# Editing a minibinder against nitrogen regulatory protein P-II 1

The target is nitrogen regulatory protein P-II 1 from *Nitrosomonas*. Its binding site combines an exposed strand edge, a largely hydrophobic sheet face and a nearby short helix.

Target sequence: MKEVRAIIRPLRLNQLRNALHSIPEFFSLVVCKGEGFSTAIGQQHQTVREELTDFTDKILVTALVNDEMVNIIVDIIVRECQTGLPHDGVVWVVPVETAYRIHDKGVL

Starting binder, 77 residues: DRERERARLLEAAAKRALKYIKEKYGGDDEFEFEKHPTTENAYEAYLKNNGDISFTIFFVLLDDGTVDAFIQKEESQ

This is the structural model for those sequences.
């Protein structure tokens, strides 16, 4: 099992959710509302106002997926969430040692 | 020295996130800050203040030296 996490633009959430619901083995999505920013590469930002105004509304999505599904889910996230503009977001993968179903403590 | 440069980039992002949280939600020097690696380029940080407000912050270091961050305010317990 792996956990796939992504910071995405809020307006892309509905189309992402719809694309993921069409995947037969897909069974979990956690959606969190928050704020995000990106740092500038190799430049020192002396203007505090510019750094503070770079904070924007973002969505964090988290999905628990089988190892064989990771690349498929990442590809869907990229496809549905990219705009071609700066700061489209990021997707990353976290290893999971063991996952259990809360209902019966079944191993996932 | 890639490891030192990565640490500097992450520290700068953490300071920016903390500054933003302090300005928006108040409180000086009352946050407890823990940062945990989750994978090679990603970190979680947990902050709590005296007002029972806590935050989870995700940091992702990109190959070009950019750090993307996501700040989530948690409900009080």
């Amino acid at each position: 099992m792996k956990e796939v996490r992504a910071i995405i633009r809020p307006l892309r959430l509905n189309q992402l959710r719809n694309a993921l619901h069409s995947i037969p083995e897909f069974f979990s999505l956690v959606v969190c509302k928050g704020e995000g920013f990106s740092t500038a590469i190799g430049q020192q930002h002396q203007t505090v106002r510019e750094e503070l105004t770079d904070f924007t509304d973002k969505i964090l999505v988290t999905a628990l997926v089988n190892d064989e599904m990771v690349n498929i889910i990442v590809d869907i996230i990229v496809r549905e969430c990219q705009t071609g503009l700066p700061h489209d977001g990021v997707v990353w993968v976290v290893p999971v040692e063991t996952a259990y179903r809360i209902h019966d403590k079944g191993v996932l | 020295d890639r490891e030192r440069e990565r640490a500097r980039l992450l520290e700068a992002a953490a300071k920016r996130a903390l500054k933003y949280i302090k300005e928006k939600y108040g409180g000086d020097d009352e946050f407890e800050f823990e940062k945990h690696p989750t994978t090679e380029n990603a970190y979680e940080a947990y902050l709590k203040n005296n007002g029972d407000i806590s935050f989870t912050i995700f940091f992702v270091l990109l190959d070009d030296g950019t750090v993307d961050a996501f700040i989530q305010k948690e409900e009080s317990q």

The binder's fourth strand pairs with the target's strand edge around E35 and F37. Its first helix covers target F37 and F55, while its sheet faces target L60, V90 and W92.

All structures and binding effects here are computed, so however plausible, they remain unmeasured predictions. Each variant is compared with the current lead, initially the starting binder.

## T38Y

Binder T38, in the first strand, rests against target V94. T38Y likely disfavors complex formation. Tyrosine still reaches V94, but the salt bridge from binder E44 to target R5 disappears, suggesting that the larger ring disturbs its neighborhood.

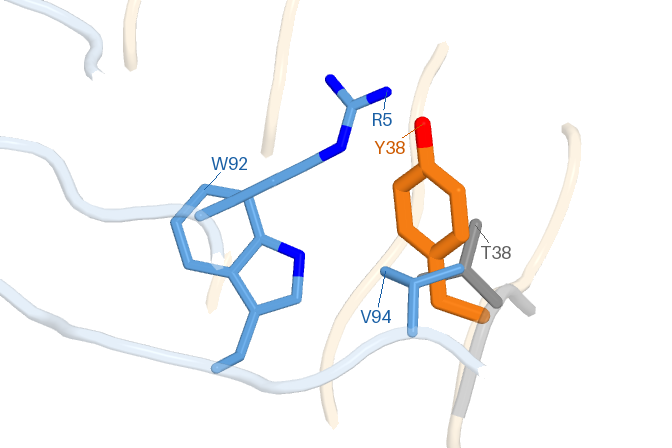
T38Y near target R5, W92 and V94, with the old side chain gray, the new one orange and target residues blue. Each close-up shows one of several predicted models, with close polar atoms joined by dashes; the text follows the consensus of the predictions, so the two can differ.

## E44W

Binder E44, in the second strand, forms a salt bridge with target R5. Taken on its own, E44W appears to disfavor binding strongly in the prediction. The variant has no reliable pose to inspect, but replacing arginine's charged partner with a bulky neutral ring is a plausible cause.

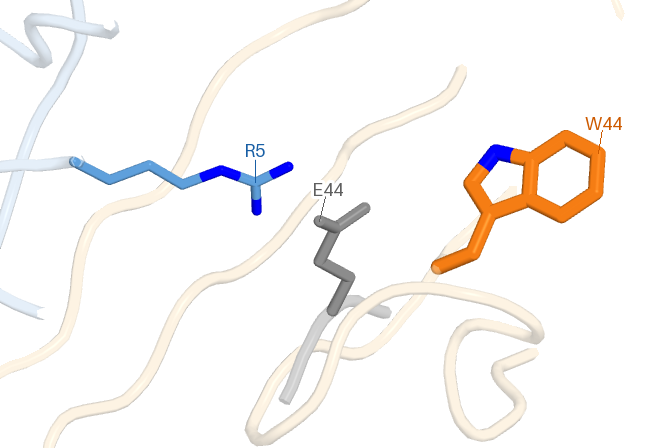
E44W near target R5, with the variant laid onto the earlier design's pose.

## I71H

Binder I71, in the fourth strand, pairs its backbone with target E35 and packs against target F55. With I71H, the predicted affinity falls sharply. The binder's placement becomes uncertain; polar histidine is probably a poor substitute for isoleucine, which suits both a strand and a hydrophobic neighbor.

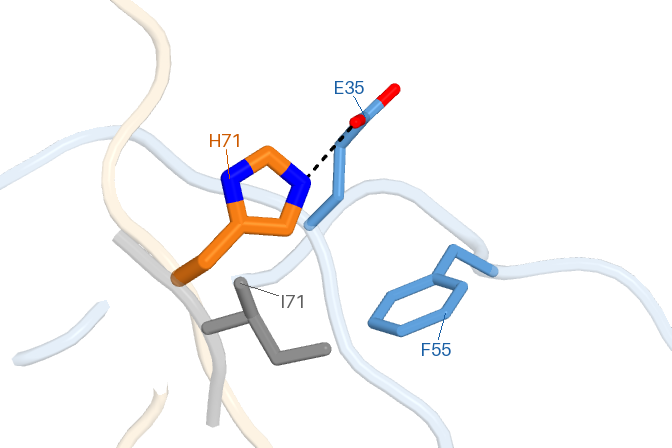
I71H beside target E35 and F55.

## A17K

Binder A17, in the first helix, lies against target F37. The A17K change greatly decreases the binder's predicted affinity. No trustworthy pose emerges, perhaps because a long, charged lysine cannot fit where a methyl group meets an aromatic ring.

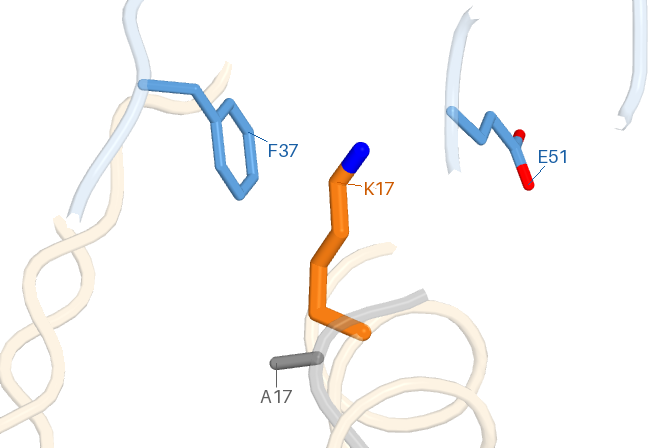
A17K with target F37 and E51.

## E44K

This edit reverses the charge of binder E44, the partner of target R5. With lysine here, binding drops steeply, per the model. K44 finds no stable contact, and packing against target L60, W92 and V94 weakens, although binder F70 gains target C32. Repulsion may contribute, but the tryptophan and lysine variants share a simpler explanation: both remove the salt bridge.

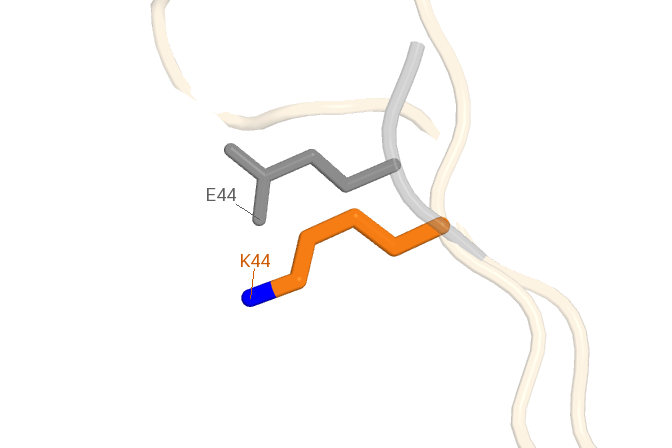
E44K, with the old binder laid onto the new pose and no target residue close enough to draw.

## K35I

Binder K35, in the first strand, has no lasting contact with the target. K35I likely favors complex formation, and this variant becomes the current lead. Isoleucine makes no lasting contact either, so the interface does not explain the gain. Its preference for strands might steady the binder's fold.

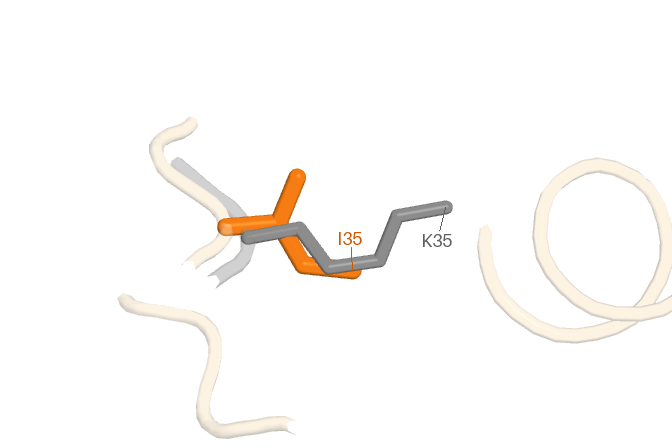
K35I, with no target residue close enough to draw.

## A69F

Binder A69, in the fourth strand, meets target F37 through both backbone hydrogen bonding and packing. Added to the current lead, A69F appears to disfavor binding in the model. Those contacts persist and new ones form with target I41, but binder A13 loses F37, binder Q72 loses target C32, and a hydrogen bond to target T39 goes. The ring probably crowds the space around F37.

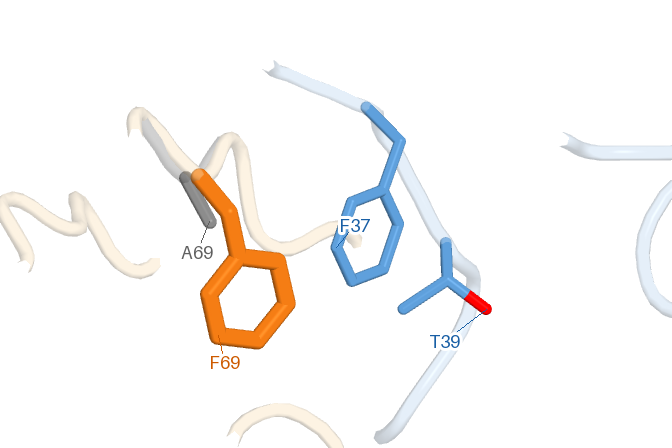
A69F beside target F37 and T39.

## D64S

Binder D64 sits in a loop and only grazes target I41. With D64S, the predicted affinity stays about where it was, and the edit is not kept. Serine is equally peripheral, suggesting that the charge matters little here.

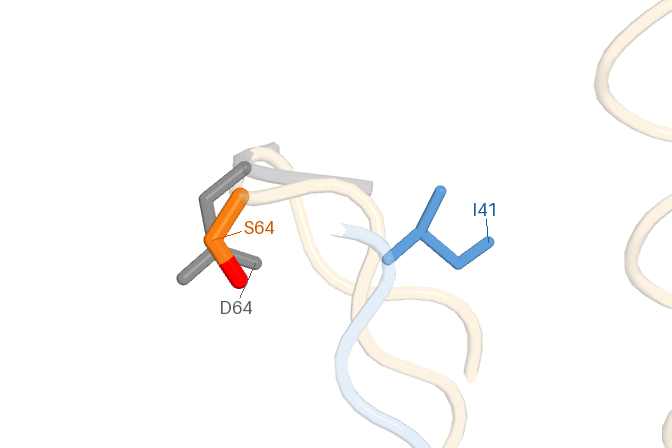
D64S near target I41.

## V67H

Binder V67, in the fourth strand, hydrogen-bonds to target T39 through its backbone. The V67H change decreases the binder's predicted affinity. Histidine keeps the backbone pairing, hydrogen-bonds to T39 and packs on target F37 and T39, while binder D68 adds packing on target S38. However, binder A13 loses F37, so the added contacts may come at the expense of the helix's fit.

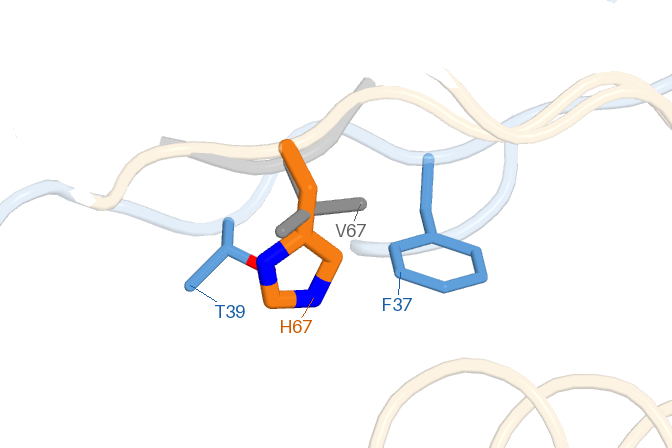
V67H beside target F37 and T39.

## F70T

Binder F70 projects from the fourth strand into a patch formed by target I7, K33, G34, K58, I59 and L60. With threonine in its place, binding drops heavily, per the model. T70 retains only I7 and G34, and a new contact between binder L62 and target V90 does not compensate. The broad ring seems to fill a hollow that threonine leaves largely empty.

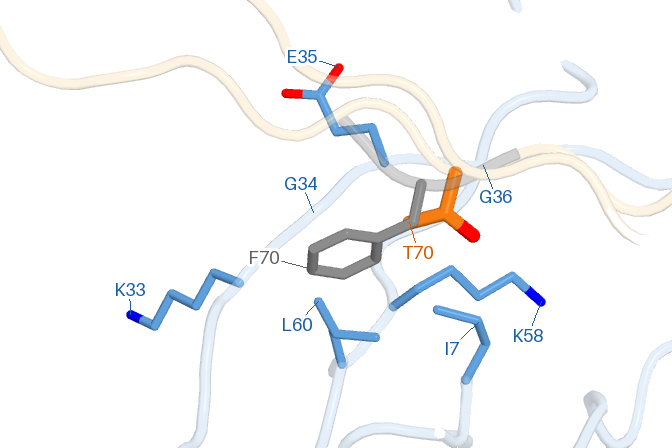
F70T among target I7, K33, G34, E35, G36, K58 and L60.

## Y20W

Binder Y20, in the first helix, packs on target E35 and F55 and hydrogen-bonds to E35. Y20W likely disfavors complex formation. Tryptophan preserves the packing, and contacts with target I41 appear elsewhere, but E35 loses its hydrogen bonds from binder positions 20 and 25, and one to target T39 also goes. Tyrosine probably fits because it offers both a ring and a well-placed hydroxyl.

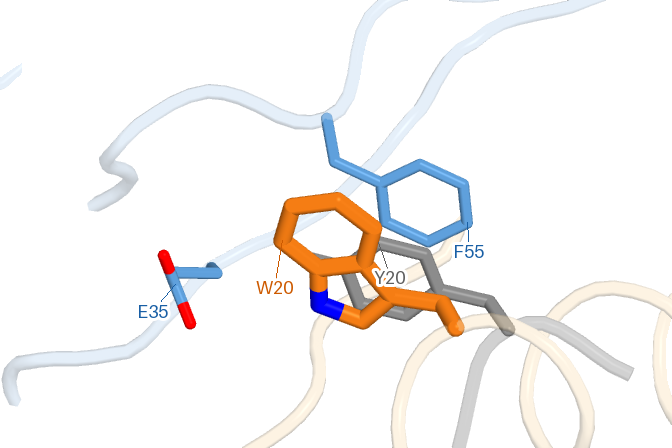
Y20W beside target E35 and F55.

## F58A

Binder F58, in the third strand, packs against target L60 and W92. As a single edit, F58A appears to be roughly binding-neutral in the prediction, and the current lead stands. Alanine keeps W92 but loses L60, which suggests that the ring brings little net benefit.

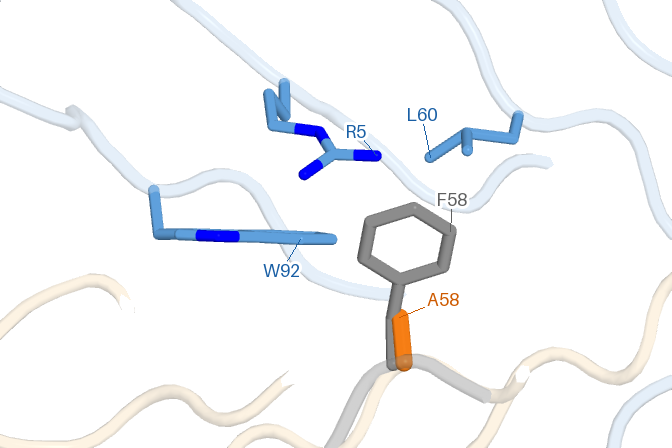
F58A near target R5, L60 and W92.

## A69L

This edit puts an aliphatic side chain at binder A69, next to target F37. With A69L, the predicted affinity falls. Leucine maintains the F37 contacts and binder A12 gains target I41, but binder A13 loses F37 and a hydrogen bond to target T39 disappears. Phenylalanine causes those same losses, pointing to size as the problem.

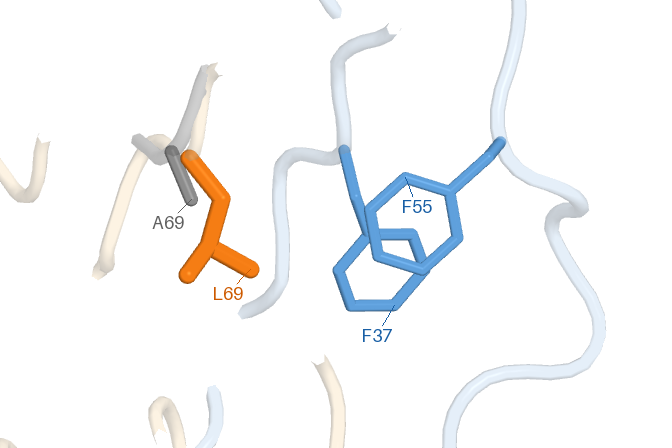
A69L near target F37 and F55.

## V60L

Binder V60, in the third strand, packs on target V90 and W92. The V60L change lowers the binder's predicted affinity. Leucine touches the same partners, so the contacts offer no explanation. Valine's compact shape and stronger strand preference may matter.

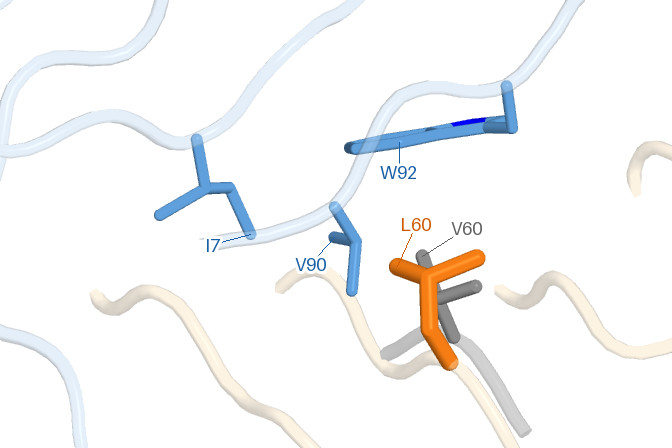
V60L near target I7, V90 and W92.

## F58Q

Here glutamine replaces binder F58, the ring against target L60 and W92. Binding rises, per the model, and F58Q joins K35I in the current lead. Q58 retains that packing and adds a hydrogen bond to target R5. Since alanine is neutral here, the gain probably comes from the new polar partnership rather than from removing the ring.

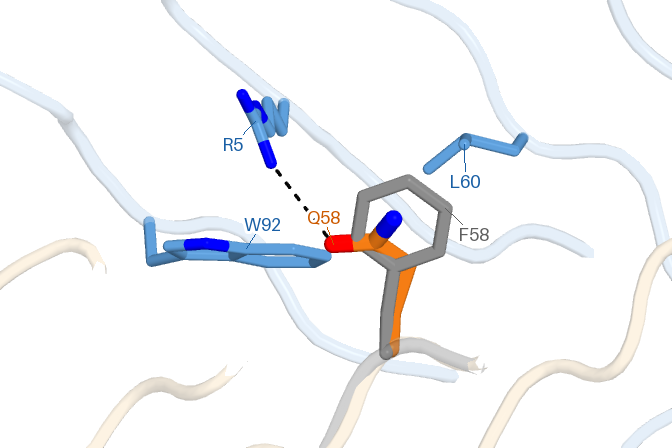
F58Q near target R5, L60 and W92.

## Q72A

Binder Q72, in the fourth strand, packs against target C32. Q72A likely leaves complex formation essentially unaffected, and is not carried forward. Alanine just brushes target C32 and K33, and binder R16 loses its packing on target F55. Neither contact seems decisive.

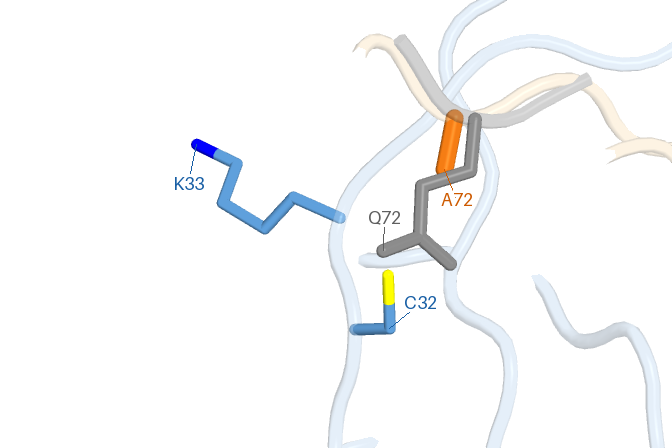
Q72A near target C32 and K33.

## The final design

The best design overall carries K35I/F58Q. It is predicted to bind far better than the starting binder, with a confidently modelled interface.

Final sequence: DRERERARLLEAAAKRALKYIKEKYGGDDEFEFEIHPTTENAYEAYLKNNGDISFTIQFVLLDDGTVDAFIQKEESQ

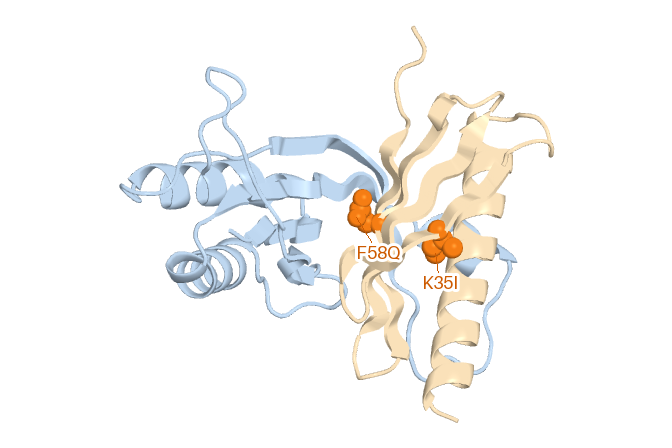
The final complex, with the target pale blue, the binder pale orange and side chains that differ from the start as orange spheres.

## What this target wants from a binder

The predictions favor a strand that pairs through binder V67, A69 and I71 with target T39, F37 and E35. Along it, position 70 needs a large hydrophobe such as phenylalanine for the patch around target I7 and L60, and position 71 prefers isoleucine to histidine against target F55. Around target F37, they favor small side chains: alanine at binder 17 and 69, and valine at 67.

Target R5 is best served in these models by glutamate at binder 44 and glutamine at 58, and target E35 by tyrosine at 20. Compact V60 and T38 suit the target's V90, W92 and V94 surface. Isoleucine at binder 35 helps without a direct contact, while positions 64 and 72 tolerate smaller residues.

The predictions argue against removing the acid beside target R5, shrinking binder F70 or adding bulk around target F37, even when that bulk creates new contacts.